Editing an antibody Fv against a lipoyl-binding domain protein

The target is a lipoyl-binding domain-containing protein from Hyphomicrobiales, possibly just one domain of it.

Target sequence: MMDVKVPDNLWATATLPEGVLERWLVPDGATIGAGDPVAAIRLEEALHEVIAPAPGRLAIAAAEGAVMEPGTLLARLDPERTGSA

Starting Fv: VH: EVQLEESGPELVRPGTSVKISCKASGYTFTDYKMGWVKQRPGHGFEWIGDIDAEDGETTNNEKFRGKAILTADTSSSTAYMQLSSLTSEDSAVYFCARINKPLGVMNYWGQGTSVTVSS VL: DIVLTQAAFSNPVTLGASASISCRSSKSLVDSNGYDALYWYLQKPGQSPQLLIYQAEILASGAPDRFSGSGSGTDFTLRISRVEAEDVGVYYCAQSVDGTRTFGGGTKLEIK

Here is the predicted structure of the unmutated complex.
Amino acid sequence: MMDVKVPDNLWATATLPEGVLERWLVPDGATIGAGDPVAAIRLEEALHEVIAPAPGRLAIAAAEGAVMEPGTLLARLDPERTGSA
Amino acid sequence: EVQLEESGPELVRPGTSVKISCKASGYTFTDYKMGWVKQRPGHGFEWIGDIDAEDGETTNNEKFRGKAILTADTSSSTAYMQLSSLTSEDSAVYFCARINKPLGVMNYWGQGTSVTVSS
Amino acid sequence: DIVLTQAAFSNPVTLGASASISCRSSKSLVDSNGYDALYWYLQKPGQSPQLLIYQAEILASGAPDRFSGSGSGTDFTLRISRVEAEDVGVYYCAQSVDGTRTFGGGTKLEIK
């Protein structure tokens, strides 16, 4: 089980300390690939994607509207074989 | 690293058929769709259709009904597009692009295959 | 069919200035999930299209952060802050609101 967290580098050019999880781009329980976008975070006026660090089945932990800061847990990935088999 | 490698350029005669391949690597082929797009100078981009690599189901642009047939071979991780009854209007660059199923986003593209139909 | 309209050329800009490119849709692009199914692509000469923006405003991971997208429904804008020489090319909007796809005619960015 791997954590999907808000990337630290999203704040590289920001002046505000917090962002908002605005959109989940995939449903809870989805099978995703490494590099797939899974969520979008509003920081100031820009909407930034969060990408999956590895393939797996996504378990959503944060709700849309939640306040985000670096390292906030968004979801977990089960890296074991996924799919309905 | 996700890569889509299309087959090489085609110079063909009117009335013949051509089959373009798009070999995928760096990801699980059956987890995504593959889209096909035509580009001609002065006509921009035209979407041809999408194929789901898992089950072979397609969504097709009605303008290409009878012109383009999309297939996928999961054992070789390769998508194919066959163009039939070629005319000069089919001279174009053809791209494949991987489609993220939940979003429908074309985020990775092949290098393009040039098809030239000449008499 | 949903028609996407773009001007063929941008207003010429100097390097380092901002540029804006517009896309107008004949029909609302809000999909069944409530988001605009609108994309922006850059095609540099001799290259494949590169995704810059999806859902009207989400910056794709390969795109420089000086690109931003805005708009909703039928009117959309791509903005480029601090234009660089490498930004030269043709910018296309595209849509997939009902599973079919159409592209705008493209806007060529000109640097004076």
């Amino acid at each position: 089980m791997m954590d999907v967290k808000v990337p630290d580098n999203l704040w590289a050019t920001a002046t505000l300390p917090e962002g908002v999880l605005e959109r989940w781009l995939v449903p809870d329980g989805a099978t995703i690939g490494a590099g797939d976008p899974v969520a979008a975070i509003r920081l100031e006026e820009a909407l930034h994607e969060v990408i999956a660090p590895a393939p797996g089945r996504l378990a959503i932990a944060a709700a849309e509207g939640a306040v985000m800061e670096p390292g906030t847990l968004l979801a977990r990935l089960d890296p074991e074989r996924t799919g309905s088999a | 690293e996700v890569q889509l490698e299309e087959s090489g350029p085609e110079l063909v005669r009117p009335g013949t058929s051509v089959k373009i391949s798009c070999k995928a690597s760096g990801y699980t082929f059956t987890d995504y769709k593959m889209g096909w797009v035509k580009q001609r100078p002065g006509h921009g981009f035209e979407w041809i259709g999408d194929i789901d690599a898992e089950d072979g189901e397609t969504t097709n642009n009605e303008k290409f009904r009878g012109k383009a047939i999309l297939t996928a071979d999961t054992s070789s991780s390769t998508a194919y597009m066959q163009l039939s009854s070629l005319t000069s209007e089919d001279s174009a660059v053809y791209f494949c692009a991987r489609i993220n199923k939940p979003l429908g986003v074309m985020n990775y593209w092949g290098q393009g295959t040039s098809v030239t139909v000449s008499s | 069919d949903i028609v996407l309209t773009q001007a063929a050329f941008s207003n010429p800009v100097t390097l380092g200035a901002s540029a804006s490119i517009s896309c107008r849709s004949s029909k609302s692009l809000v999909d069944s999930n409530g988001y605009d199914a609108l994309y922006w692509y850059l095609q540099k000469p001799g290259q494949s299209p590169q995704l810059l923006i999806y859902q009207a405003e989400i910056l794709a991971s390969g795109a420089p952060d000086r690109f931003s997208g805005s708009g909703s429904g039928t009117d959309f804008t791509l903005r480029i802050s601090r234009v660089e020489a490498e930004d030269v090319g043709v910018y296309y909007c595209a849509q997939s609101v009902d599973g079919t796809r159409t592209f705008g005619g493209g806007t060529k960015l000109e640097i004076k």

The site includes hydrophobic target residues (L25, V26, P37, A40, L47) and charged ones (E22, R23, D36, R42, E49). The binder's heavy and light chains are marked HC and LC, and numbering is sequential along each chain, not by an antibody scheme. Every structure and outcome here is computed, with nothing measured experimentally. Each mutant is built from and compared with the reference, the best design so far.

1. What follows from HC R98→L with LC S61→W? Prediction: The mutant ranks worse. In CDR-H3, leucine gives up arginine's salt bridge to target D36. In CDR-L2, tryptophan keeps the backbone hydrogen bond to target E49 and reaches target I51, but loses serine's other bond to E49. Either polar loss could be responsible.

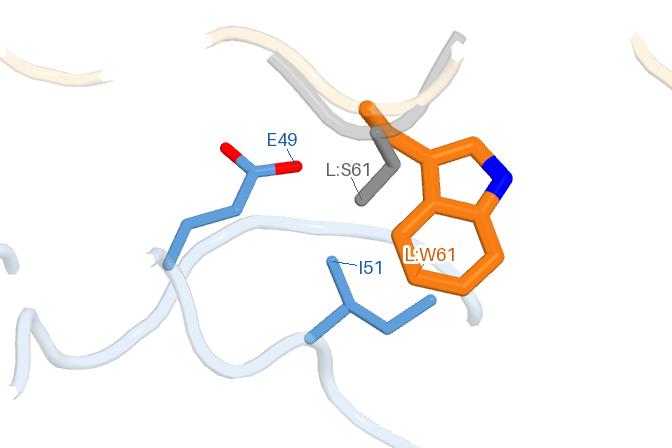
LC S61→W beside target E49 and I51, with the old side chain gray, the new one orange and target residues blue. In every panel, a dashed line is a polar contact in that particular model; the text follows the consensus of the predictions, so the two can differ.

2. How does LC Y54→R with LC I58→P fare? Prediction: It is strongly disfavored by the calculation, which finds no reliable bound arrangement. In the reference, framework residue LC Y54 lies against target L25 and P37 and hydrogen-bonds to E49, while LC I58 in CDR-L2 covers target L25, A40, L47 and E49. The pair probably disrupts this largely hydrophobic contact, though the edits cannot be separated.

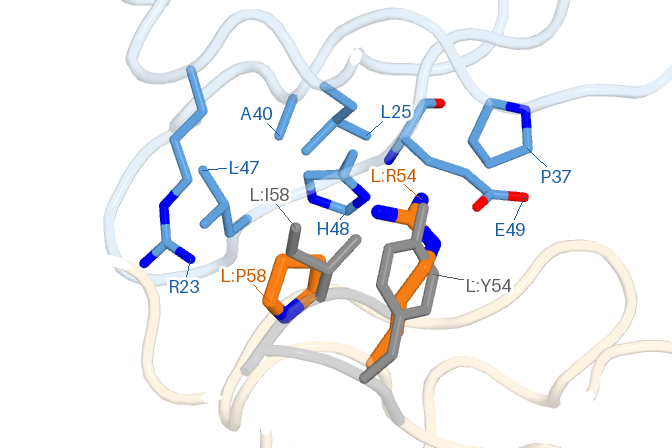
LC Y54→R and LC I58→P, overlaid on the reference pose near target L25, P37, L47 and E49.

3. What does LC S61→T do? Prediction: The ranking is essentially unchanged. Threonine retains a hydroxyl and both hydrogen bonds to target E49, so the extra methyl seems tolerated. The reference keeps serine.

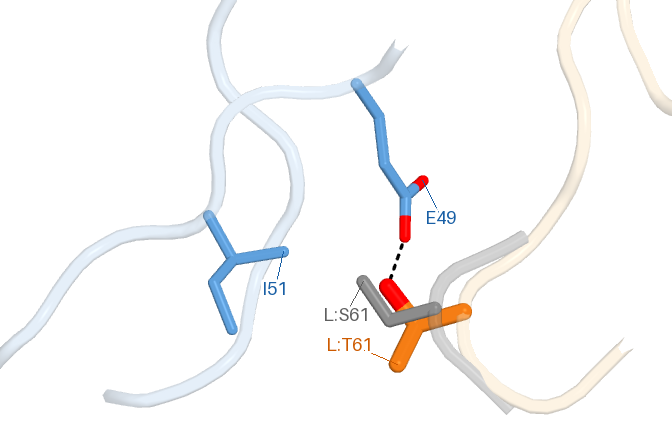
LC S61→T with target E49 and I51.

4. What is the effect of HC Y32→H with LC Q55→Y? Prediction: The predicted effect is negative. In CDR-H1, tyrosine rests against target D36 and hydrogen-bonds to it, whereas the shorter histidine only grazes it. In CDR-L2, the edit loses glutamine's hydrogen bond to target R23. LC Y54 also loses target L25, and LC E57 its salt bridge to R23. Either edit may contribute.

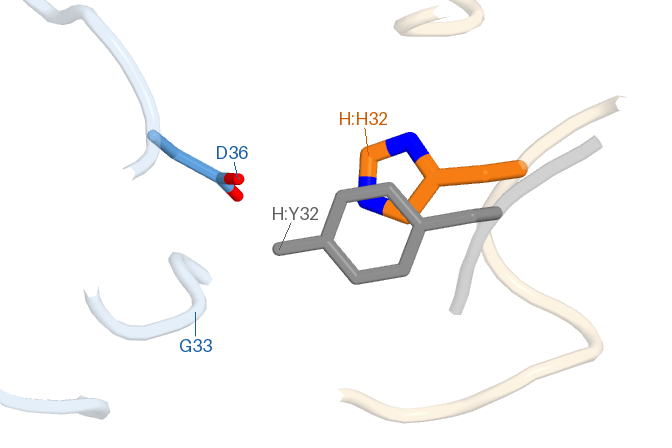
HC Y32→H with target G33 and D36.

5. How does LC I58→R compare with the reference? Prediction: It is predicted to bind far worse, and its placement on the target becomes uncertain. Isoleucine sits among target L25, A40 and L47, where a long, charged side chain is probably hard to accommodate, even with target E49 nearby.

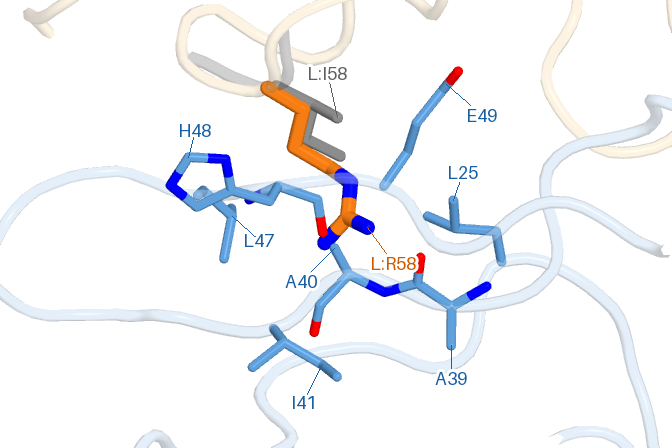
LC I58→R, overlaid on the reference pose near target L25, A40, L47 and E49.

6. What happens with HC L103→M and LC Y35→A? Prediction: The calculation disfavors the pair. Methionine in CDR-H3 keeps leucine's contact with target L25 and adds P37. Alanine in CDR-L1 lacks the ring that lay against target R23. That loss is a plausible cause, but neither edit is tested alone.

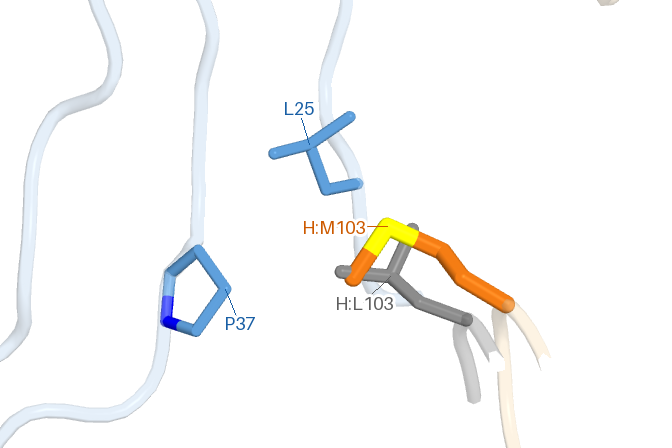
HC L103→M with target L25 and P37.

7. What does HC N100→W do? Prediction: This mutant is predicted to bind better. Asparagine in CDR-H3 only skims target D36 and P37, while tryptophan spreads over L25, V26, D36 and P37 and hydrogen-bonds to D36. A broad ring with a hydrogen-bond donor appears to suit this mixed surface. The mutant becomes the reference.

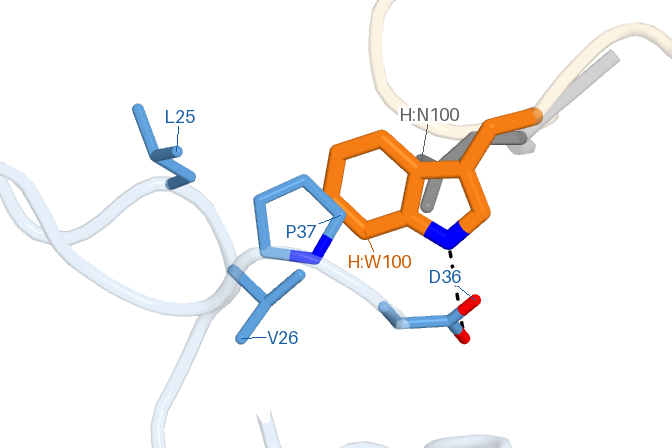
HC N100→W with target L25, V26, D36 and P37.

8. How does LC Q55→E fare? Prediction: The predicted effect is about neutral. A salt bridge to target R23 replaces glutamine's hydrogen bonds to it. However, LC E57 loses its own bridge to R23, and HC W100 loses target L25, so gains and losses may cancel. The reference stays.

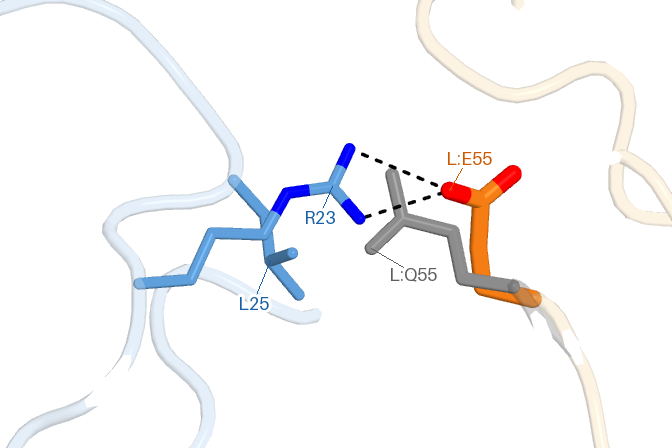
LC Q55→E with target R23 and L25.

9. What about LC Q55→E together with LC A60→S? Prediction: The combination ranks better. LC E55 again bridges to target R23, with the same losses elsewhere. Comparison with mutant 8 points to the serine in CDR-L2, at least alongside LC E55. Like alanine, though, it makes only marginal contact with target E49, so the contacts do not explain the gain. Both edits enter the reference.

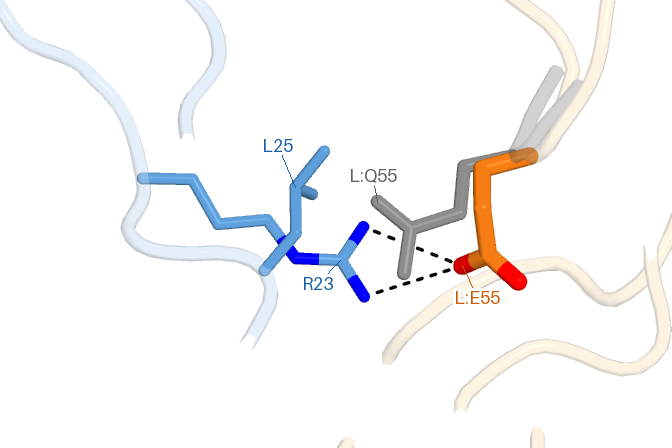
LC Q55→E, in the double mutant, with target R23 and L25.

10. What follows from LC E55→Y? Prediction: Binding is predicted to be worse. The salt bridge to target R23 gives way to a glancing contact, and LC Y54 loses target L25, as in mutant 4. This position seems to prefer a flexible polar side chain that can bond to the arginine.

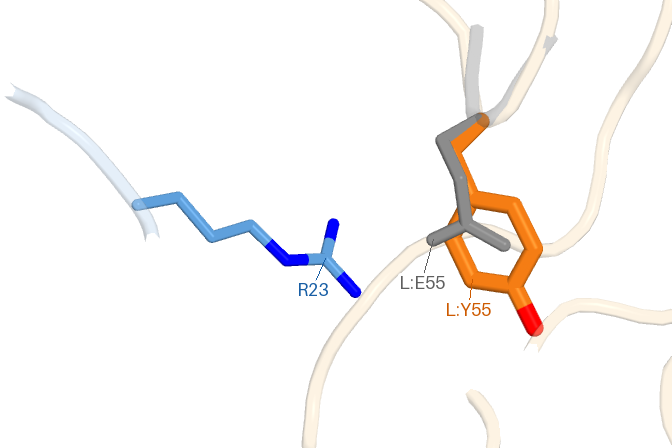
LC E55→Y with target R23.

11. What is the effect of HC N107→R? Prediction: The calculation favors it. Asparagine at this CDR-H3 position has no consistent contact with the target, whereas the longer, positive arginine forms a salt bridge to target E49. That likely outweighs the loss of contact between HC P102 and target V26. This mutant is the new reference.

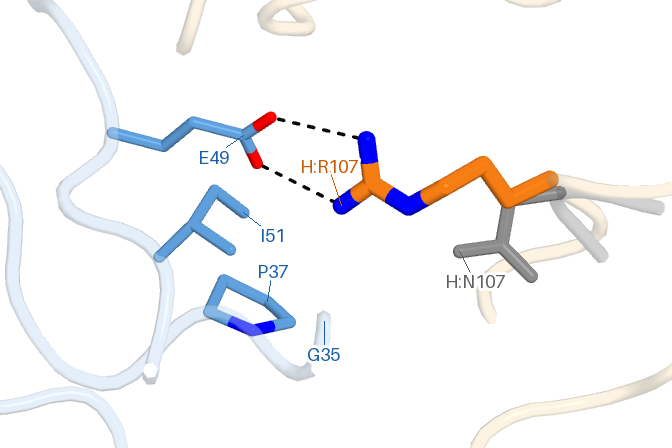
HC N107→R with target G35, P37, E49 and I51.

12. How does LC I58→Y compare? Prediction: It ranks worse. Tyrosine keeps target L25, A40 and L47 and adds contact and a hydrogen bond with R23, while HC P102 regains target V26. Isoleucine's contact with target E49 is lost, however. The flat ring may fit less well despite its new interactions.

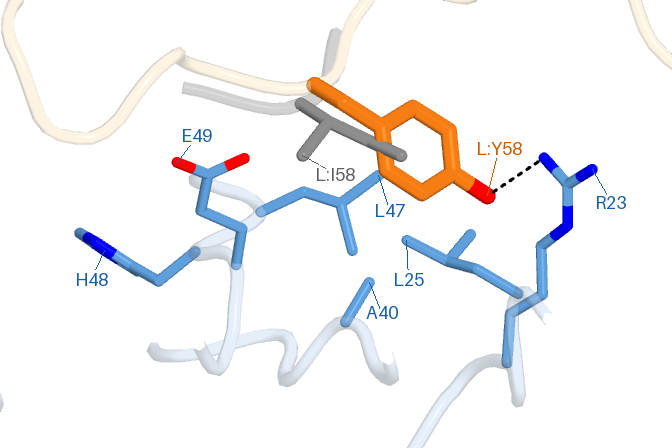
LC I58→Y with target R23, L25, A40, L47 and E49.

13. What does HC W100→R do? Prediction: The predicted effect is negative. Arginine forms a salt bridge to target D36 and a hydrogen bond to the P37 backbone, but loses the ring's packing against V26 and P37. Other HC residues pick up target A34 and G35, while HC L103 loses target L25 and LC I58 loses target A40. Hydrophobic coverage seems worth more here than another charge pair.

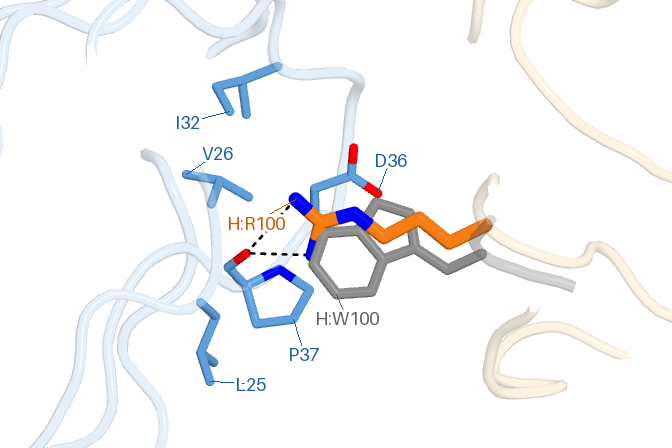
HC W100→R with target L25, V26, D36 and P37.

14. What happens with HC T28→H and LC I58→W? Prediction: The mutant ranks far worse. The CDR-H1 position stays peripheral, brushing target R81 instead of A85. Tryptophan meets target R23, L25 and L47 but loses A40 and E49. The salt bridge from LC E55 to target R23 also goes, though LC E57 no longer sits near the like-charged target E22. Tryptophan's bulk is a plausible cause, but it is not tested alone.

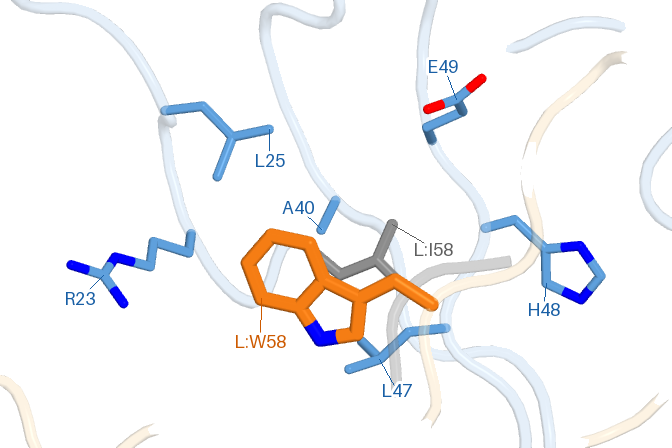
LC I58→W with target R23, L25, A40, L47 and E49.

15. How does LC I58→N fare? Prediction: It is disfavored by the calculation. Asparagine makes only faint contact with target L25, A40 and L47, although HC P102 recovers target V26. A small polar amide is probably a poor substitute for isoleucine on this hydrophobic patch.

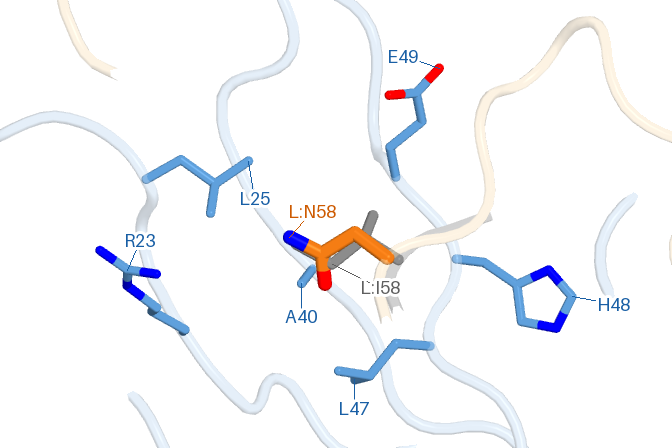
LC I58→N with target L25, A40, L47 and E49.

The best design overall is mutant 11, carrying HC N100→W, HC N107→R, LC Q55→E and LC A60→S. It ranks far better than the start, and its interface is predicted with confidence.

Final Fv: VH: EVQLEESGPELVRPGTSVKISCKASGYTFTDYKMGWVKQRPGHGFEWIGDIDAEDGETTNNEKFRGKAILTADTSSSTAYMQLSSLTSEDSAVYFCARIWKPLGVMRYWGQGTSVTVSS VL: DIVLTQAAFSNPVTLGASASISCRSSKSLVDSNGYDALYWYLQKPGQSPQLLIYEAEILSSGAPDRFSGSGSGTDFTLRISRVEAEDVGVYYCAQSVDGTRTFGGGTKLEIK

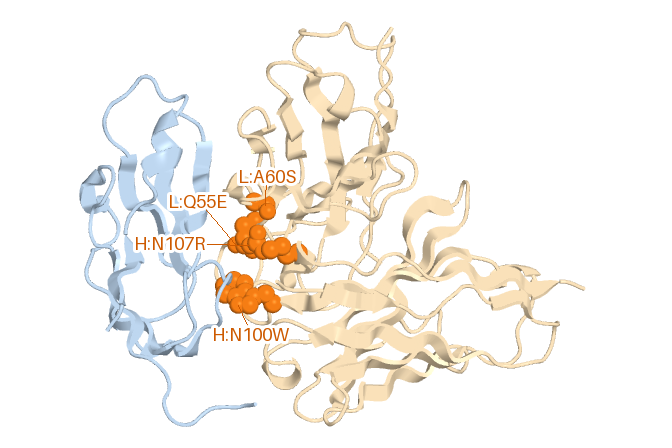
The final complex, with the target pale blue, the binder pale orange and side chains that differ from the start as orange spheres.

The predictions favor a binder that covers the target's hydrophobic residues and pairs with the charges around them. Isoleucine at LC 58 suits target L25, A40 and L47, and tryptophan at HC 100 suits target V26, D36 and P37. LC Y54 and HC L103 add hydrophobic contact, and LC L59 makes a backbone hydrogen bond with target L47.

Among the charges, target D36 is met by HC Y32 and HC R98. Target E49 takes arginine at HC 107 and hydrogen bonds from LC Y54 and from serine or threonine at LC 61. Target R23 is met by LC Y35 and by glutamate or glutamine at LC 55, and target R42 by LC E57. Serine at LC 60 is favored alongside LC E55, for unclear reasons.

The calculations argue against charged, polar or aromatic replacements at LC 58, tyrosine at LC 55 and arginine in place of HC W100. Edits that remove the bonds to target D36 or the rings of LC Y35 and LC Y54 also look risky, though that evidence comes only from double mutants.